# Designing a nanobody against a Fusobacterium PepSY-like protein

A helical surface that mixes lysines and aspartates with exposed hydrophobic side chains poses a chemical problem: a binder must cover the greasy parts without leaving charges buried and unpaired. Here that surface belongs to a beta-lactamase-inhibitor-like PepSY-like domain-containing protein from Fusobacterium, and the binder is a 120-residue nanobody.

Target sequence: MKKLLIISLFIISALSFADNNPYDYVEDKLQLKYVELTDGKNKLDIDDIDVGSFNNKIYVNMEVEAFSGDGGWSKFDKASYDKIATQIADDIRKMTNTSDKIEITLVLEREIGKDMLLHEGEY

Starting nanobody, the first lead: QVQLQESGGGLVQAGGSLRLSCAASGSIRKIDVMGWYRQAPGKQRELVAAINNIGITKYANSVKGRFTISRDNAANTVYLQMNSLKPEDTAVYYCNVLAELLSGEVGDYWGQGTQVTVSS

Predicted structure:
């Protein structure tokens, strides 16, 4: 888990600087389709979605924003998150014509404090 | 399945305007994202503009302030108003939609493309 998290963040960072990222069109559509996470009561605004691959596996980094703290993640219904993450993975598989499981990382960007990993899963 | 019918391309003088249209038809439950990509000779296909189902847009930096994307959800149609056209806007323009079918399946569909040529 620690190694998988480090690898995922490192890959996402490297892909954020690539001009010829083959997933740019996937990112564009995801960023337009997924503007917020909601469980019906709580909301987290999605600031960015990055997509890349490493060793034939697709990785996604999803960034939400808060002033400080955990942005309200502790109150967010986690089953609702998993449903949204599964929808994102299904969209990617259709756009890329693949059938693989997809690693999705949720990161909180904070105005005060360091970036914080909220969740990581395969979907 | 989804069919995309593009129209509005052509030849225009620099500084002129064109309006592209793309109508989507088929067994569509909803269209999440509609947009326009373009490809000039010897270049990779690039985003021009895209719009989601509630009107949030994204534009390439090279077209901001000159191009406007809009959509008519009732007609499943996306438009691209292209003003102040430049020779570097010359390309084949492709309509693209990310849609959910009545079956529940999601699909990524592309038009055949329409030529836009801007002469100096």
């Amino acid at each position: 888990m620690k190694k998988l998290l480090i690898i995922s963040l490192f890959i996402i960072s490297a892909l954020s600087f690539a001009d010829n990222n083959p997933y740019d069109y996937v990112e564009d559509k995801l960023q337009l389709k997924y503007v917020e996470l909601t469980d019906g009561k709580n909301k987290l605004d999605i600031d960015d979605i990055d997509v890349g691959s490493f060793n034939n596996k697709i990785y996604v980094n999803m960034e939400v924003e808060a002033f400080s703290g955990d942005g309200g993640w502790s109150k967010f219904d986690k089953a609702s998150y998993d449903k949204i993450a599964t929808q994102i993975a299904d969209d990617i598989r259709k756009m890329t014509n693949t059938s693989d499981k997809i690693e999705i990382t949720l990161v909180l960007e904070r105005e005060i404090g360091k970036d914080m990993l909220l969740h990581e899963g395969e979907y | 399945q989804v069919q995309l019918q593009e129209s509005g391309g052509g030849l225009v003088q620099a500084g002129g305007s064109l309006r592209l249209s793309c109508a989507a038809s088929g067994s569509i439950r909803k269209i999440d994202v509609m947009g326009w990509y373009r490809q000039a000779p010897g270049k990779q296909r690039e985003l021009v503009a895209a719009i989601n189902n509630i009107g949030i847009t994204k534009y390439a930096n090279s077209v901001k302030g000159r191009f406007t994307i809009s959509r008519d959800n009732a007609a499943n149609t996306v438009y691209l108003q292209m003003n102040s056209l430049k020779p570097e806007d010359t390309a084949v323009y492709y309509c693209n939609v990310l849609a959910e079918l009545l079956s529940g399946e999601v699909g990524d569909y592309w038009g055949q493309g329409t030529q836009v040529t801007v002469s100096s």

All structures and effects come from comparing computed models, not from measurement. Numbering runs sequentially along each chain rather than by an antibody scheme, and every change is in the binder.

1. In CDR1, binder Asp32 forms a salt bridge with target Lys33. Does p.Asp32Glu reduce the binder's affinity? Yes, predicted affinity decreases. Glu32 still touches the lysine but loses the bridge, probably because the extra methylene misplaces the carboxylate.

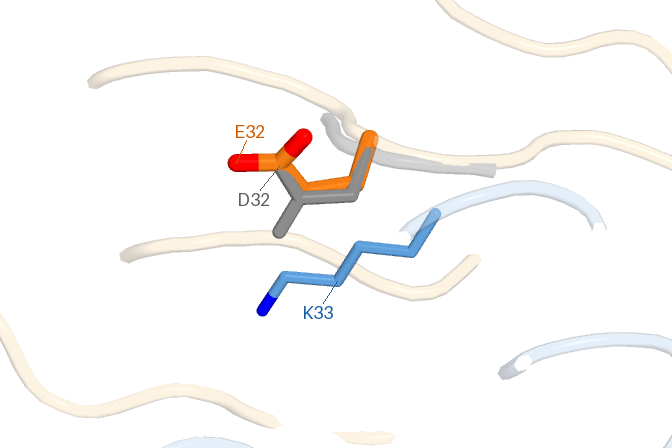
The p.Asp32Glu change beside target Lys33, with the old side chain gray, the new one orange and the target blue. Each close-up shows one of several predicted models, with close polar atoms joined by dashes; the description keeps to bonds found in a majority of the models.

2. Binder Val33, also in CDR1, nestles against target Lys29, Leu32 and Lys33. What verdict describes the predicted binding consequence of p.Val33Met? Decline, and a steep one. The mutant cannot be placed reliably on the target, suggesting that methionine is too long for this space.

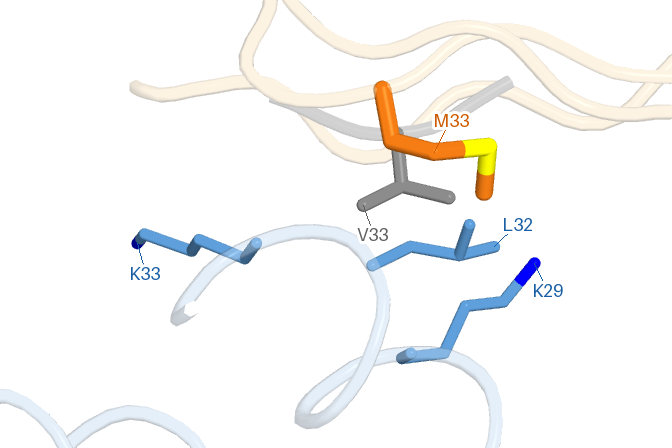
The p.Val33Met change with target Lys29, Leu32 and Lys33.

3. In CDR2, binder Ala50 grazes target Leu32, while binder Asn52 rests on that leucine and hydrogen-bonds to its backbone. Asn96 in CDR3 hydrogen-bonds to target Lys29. Would p.Ala50Met/p.Asn52Phe/p.Asn96Lys hurt the binder's grip? Yes, it is expected to weaken binding greatly. No dependable complex emerges. Crowding, a lost hydrogen bond or repulsion between lysines could each contribute.

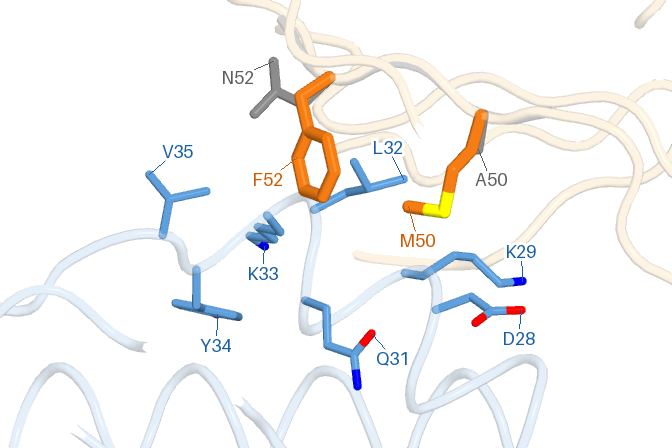
The p.Ala50Met/p.Asn52Phe changes, overlaid on the lead's pose near target Leu32 and its neighbors.

4. Binder Ile56 in CDR2 brushes target Leu32 and Val35, whereas Arg29 in CDR1 and Glu100 in CDR3 make no lasting contact. Would p.Arg29Ser/p.Ile56Met/p.Glu100Gln count as affinity-maturing? Yes, it matures predicted affinity, and this mutant becomes the current lead. Met56 settles against target Val35, while Ser29 and Gln100 remain unengaged. Methionine's reach may help, but its effect cannot be separated from the other changes.

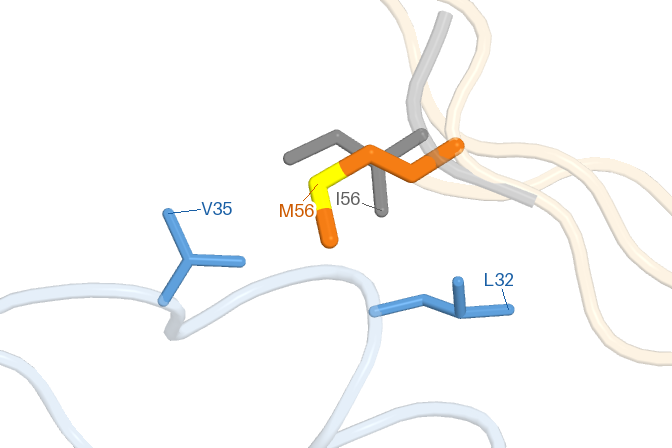
The p.Ile56Met change with target Leu32 and Val35.

5. Binder Val33 now touches target Leu32 and Lys33. Lys58 in CDR2 lies against target Asp28, Gln31 and Leu32, hydrogen-bonding to the glutamine. Asp108 in CDR3 forms a salt bridge with target Lys29 and touches target Met95. If p.Val33Tyr/p.Lys58Asn/p.Asp108Ile is introduced, is binding predicted to drop? Yes, sharply. The nanobody has no clear placement, plausibly because added bulk comes together with the loss of charged partners.

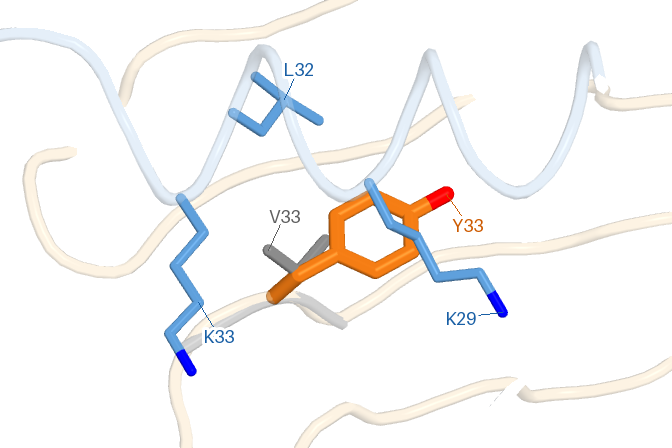
The p.Val33Tyr change, overlaid on the lead's pose near target Lys29, Leu32 and Lys33.

6. Does p.Val33Ile, which enlarges the binder valine touching target Leu32 and Lys33, reduce affinity? Yes, modelled affinity falls a long way. Ile33 touches the same residues, so the contacts do not explain the loss. The space may be too tight for even one more carbon.

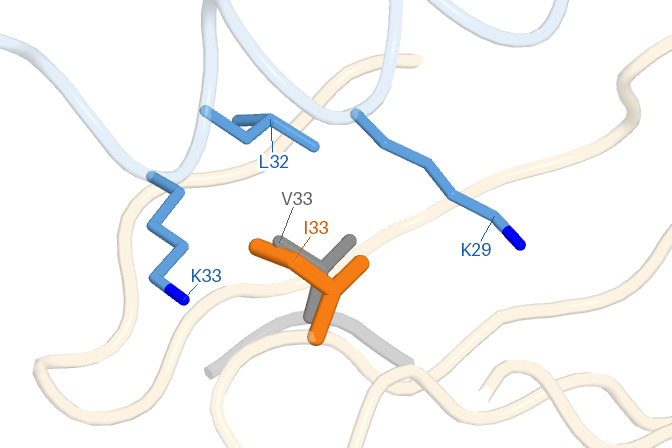
The p.Val33Ile change with target Lys29, Leu32 and Lys33.

7. Binder Asp32 pairs with target Lys33, and binder Asn52 bonds to the backbone of target Leu32. Val106 in CDR3 skims target Lys33, Asp91 and Lys94. What does p.Asp32Tyr/p.Asn52Asp/p.Val106Ile mean for predicted binding? Decline, by a wide margin. The model finds no convincing arrangement. Tyrosine cannot keep the salt bridge and aspartate lacks asparagine's hydrogen-bond donor, though neither is isolated as the cause.

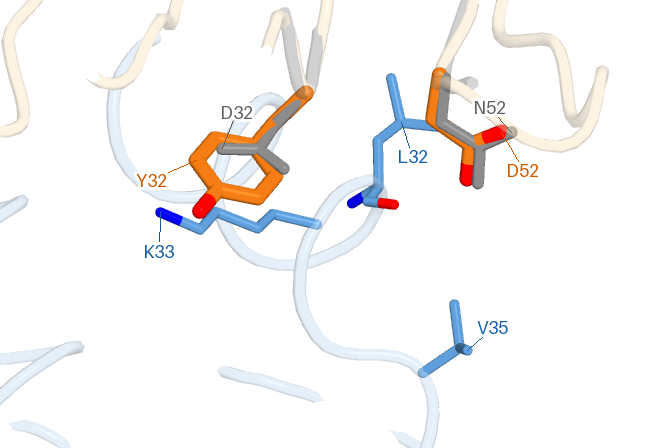
The p.Asp32Tyr/p.Asn52Asp changes, overlaid on the lead's pose near target Leu32, Lys33 and Val35.

8. Binder Asp32 and CDR3's Glu105 form salt bridges with target Lys33 and Lys94 respectively, and binder Asn96 bonds to target Lys29. Would p.Asp32Ser/p.Asn96Glu/p.Glu105Leu hurt the binder's grip? Yes, computed binding is much weaker. Placement becomes uncertain, perhaps because a new acid at position 96 cannot make up for those removed.

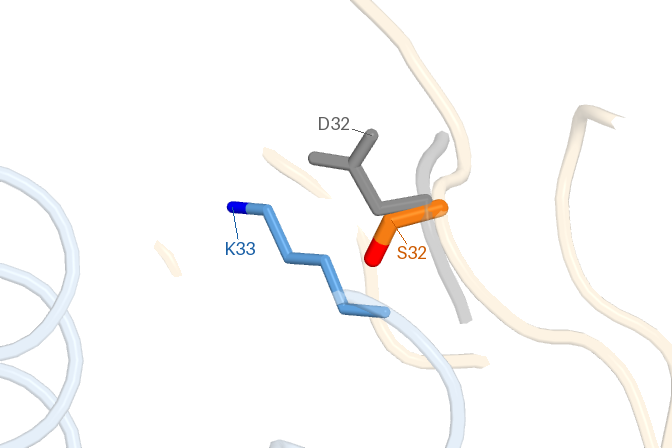
The p.Asp32Ser change with target Lys33.

9. Binder Asn53 in CDR2 has no consistent target partner. Would p.Asn53Asp be an affinity-maturing change? No, predicted affinity stays about flat, and the change is not kept. Asp53 also finds no partner, which probably explains why its charge matters little.

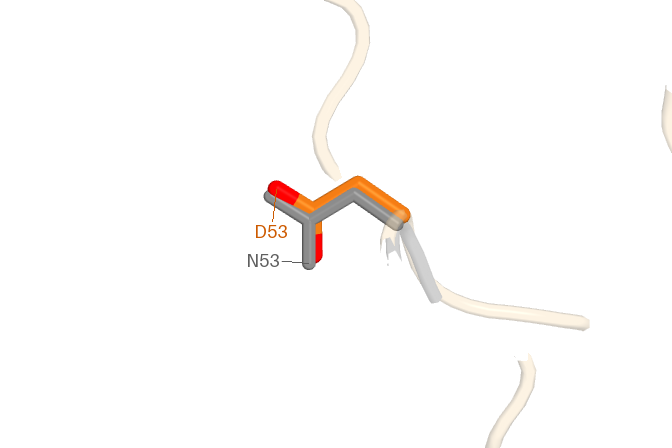
The p.Asn53Asp change, with no target residue near enough to draw.

10. Suppose p.Asn52Leu replaces the binder asparagine that lies on target Leu32 and bonds to its backbone. Is binding predicted to drop? Yes, substantially. No trustworthy complex results. Leucine is similar in size but its side chain cannot hydrogen-bond, which points to the amide as important.

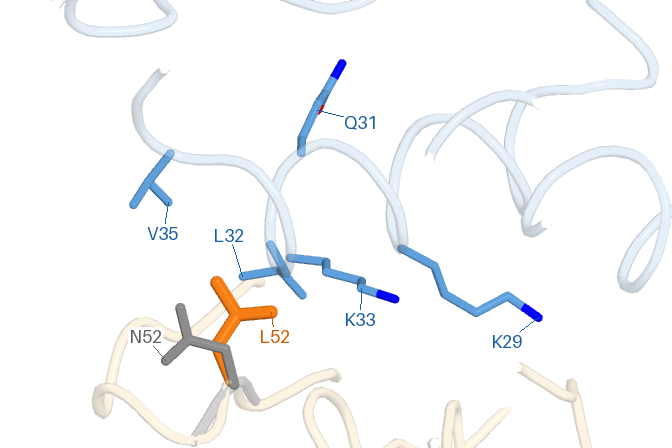
The p.Asn52Leu change, overlaid on the lead's pose near target Lys29, Gln31, Leu32, Lys33 and Val35.

11. Binder Asp108 pairs with target Lys29 and leans on target Met95. Does p.Asp108Tyr reduce affinity? Yes, predicted affinity decreases severely. The mutant's position is unresolved, likely because a bulky neutral ring replaces the lysine's countercharge.

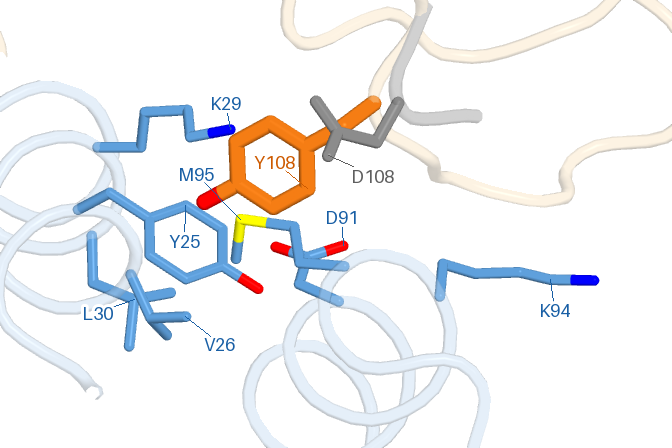
The p.Asp108Tyr change, overlaid on the lead's pose near target residues including Tyr25, Lys29 and Met95.

12. Binder Ala99 in CDR3 makes no stable target contact. Which word sums up the predicted effect of p.Ala99Leu on binding? Improvement, so the change joins the current lead. Leu99 does not engage the target either, but binder Val106 now presses on target Asp91 and Lys94, while binder Glu105 no longer lies against that lysine. The leucine may act indirectly by reshaping the loop.

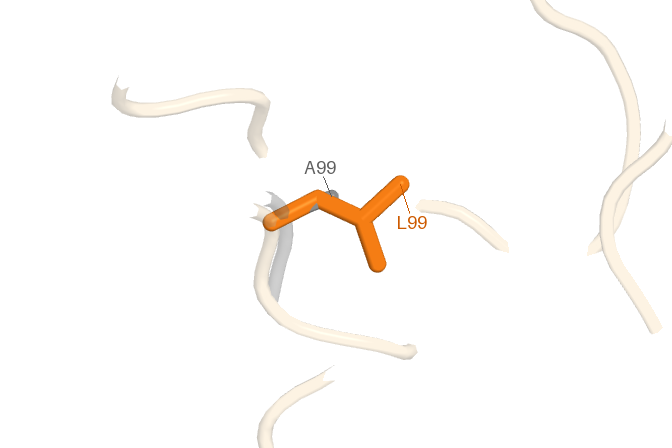
The p.Ala99Leu change, with no target residue within drawing range.

13. Would p.Val33Phe, replacing the binder valine beside target Leu32 and Lys33, hurt the binder's grip? Yes, it is predicted to loosen greatly. The model cannot settle on a complex, consistent with a space too small for a ring.

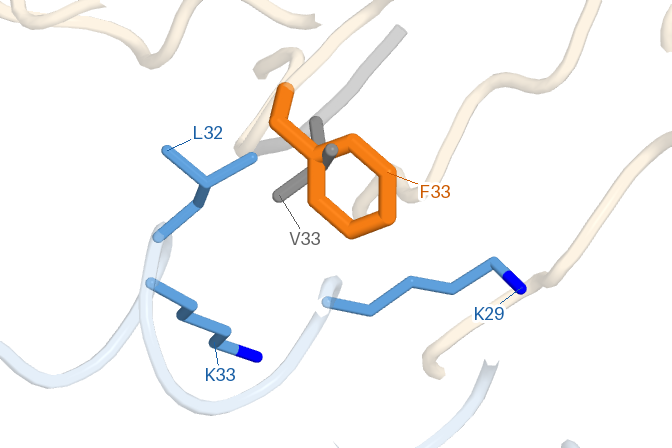
The p.Val33Phe change with target Lys29, Leu32 and Lys33.

14. Binder Leu98 in CDR3 sits against target Lys29 and Met95. Would p.Leu98Ile mature affinity? No, it badly erodes predicted affinity. No reliable binding mode remains. The two side chains are isomers, so branching nearer the backbone presumably spoils the fit.

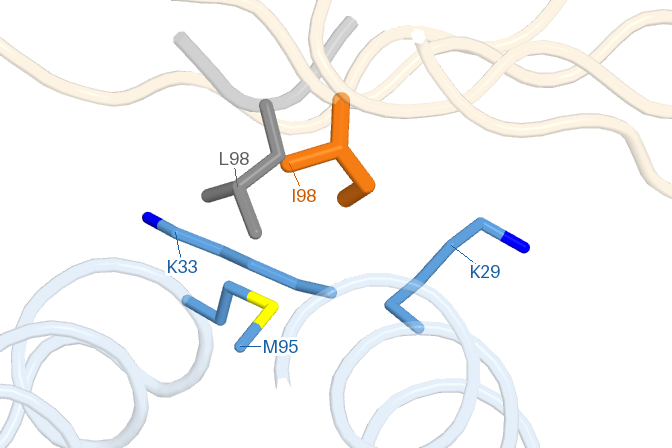
The p.Leu98Ile change with target Lys29, Lys33 and Met95.

15. Binder Lys58 touches target Asp28 and Leu32 and bonds to target Gln31. Binder Val106 covers target Asp91 and Lys94, and binder Asp108 meets target Lys29 and Met95. With p.Lys58Ser/p.Val106Gly/p.Asp108Tyr, is binding predicted to drop? Yes, heavily. The complex is poorly defined. The tyrosine is very damaging alone, so this says little about the other two changes.

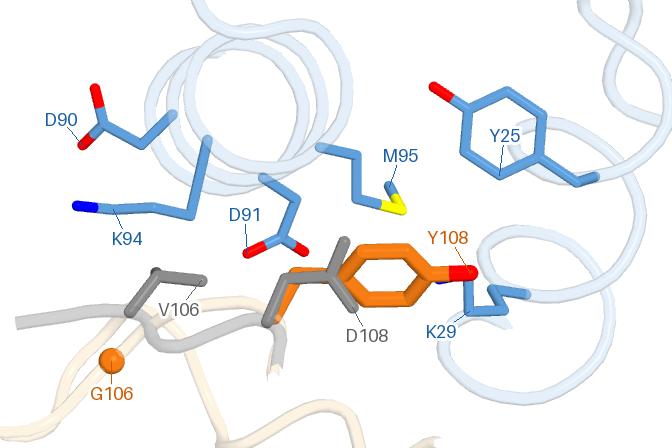
The p.Val106Gly/p.Asp108Tyr changes, overlaid on the lead's pose near target residues including Lys29, Asp91, Lys94 and Met95.

16. Binder Asn96 hydrogen-bonds to target Lys29. Does p.Asn96Ser reduce affinity? No, predicted affinity increases, and the mutant becomes the current lead. Ser96 keeps the bond. In the binder's framework, Tyr37 gains a hydrogen bond to target Asp28 and Trp110 regains contact with target Tyr25, while CDR2's Lys58 leaves target Leu32. The smaller serine may let the framework sit closer.

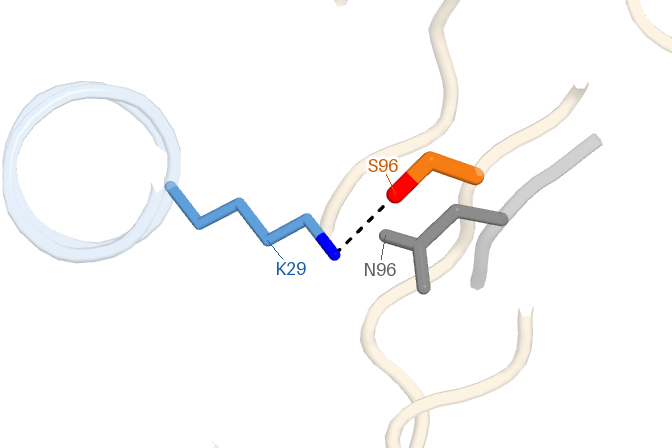
The p.Asn96Ser change with target Lys29.

17. Binder Leu98 still rests on target Lys29 and Met95. What is the predicted binding consequence of p.Leu98Pro? Decline, and a large one. The mutant lacks a credible placement, perhaps because proline removes leucine's reach and constrains the backbone.

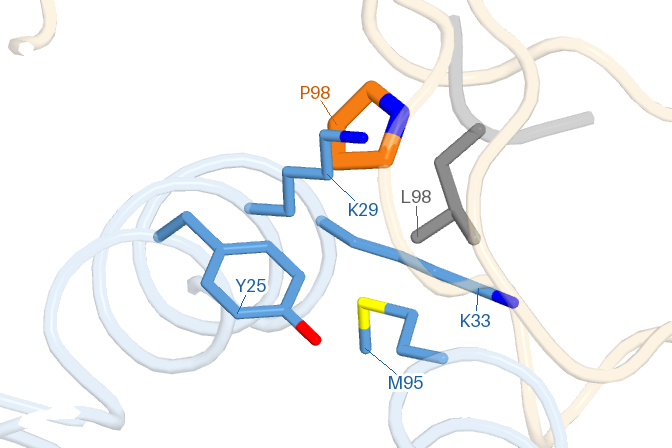
The p.Leu98Pro change with target Tyr25, Lys29, Lys33 and Met95.

The best design overall is mutant 16, carrying p.Arg29Ser/p.Ile56Met/p.Asn96Ser/p.Ala99Leu/p.Glu100Gln. It is predicted to bind far better than the starting nanobody, and its interface is modelled with confidence.

Final sequence: QVQLQESGGGLVQAGGSLRLSCAASGSISKIDVMGWYRQAPGKQRELVAAINNIGMTKYANSVKGRFTISRDNAANTVYLQMNSLKPEDTAVYYCSVLLQLLSGEVGDYWGQGTQVTVSS

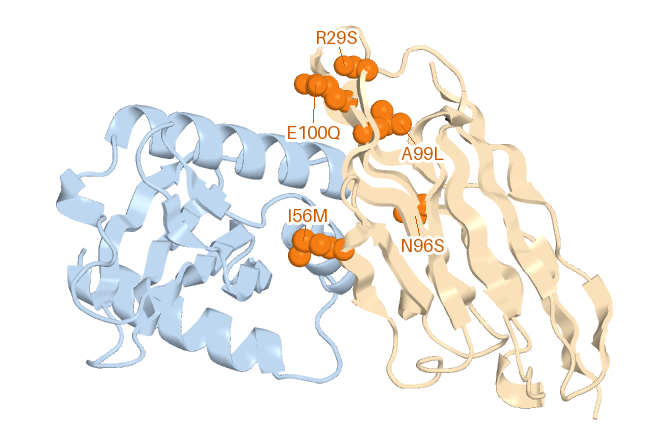
The whole final complex, with the target pale blue, the binder pale orange and side chains that differ from the start as orange spheres.

The predictions favor a binder that fits closely around target Lys29, Leu32 and Lys33. On the binder, this means short acids at 32 and 108 to pair with the lysines, valine at 33 and leucine at 98 for shape, and asparagine at 52 to bond to the target backbone. At binder position 96, a small hydrogen-bonding serine does better than asparagine.

Around this core, the favored model sets binder Tyr37 and Trp110 on target Tyr25, binder Lys58 by target Asp28 and Gln31, and binder Val106 on target Asp91 and Lys94. Binder Leu99 seems to help indirectly, while Met56 is supported only as part of a combined change. The predictions argue against enlarging binder Val33, reshaping Leu98, lengthening Asp32, or giving up the Asn52 amide or the Asp108 carboxylate, and they show that even conservative swaps in this core can be costly.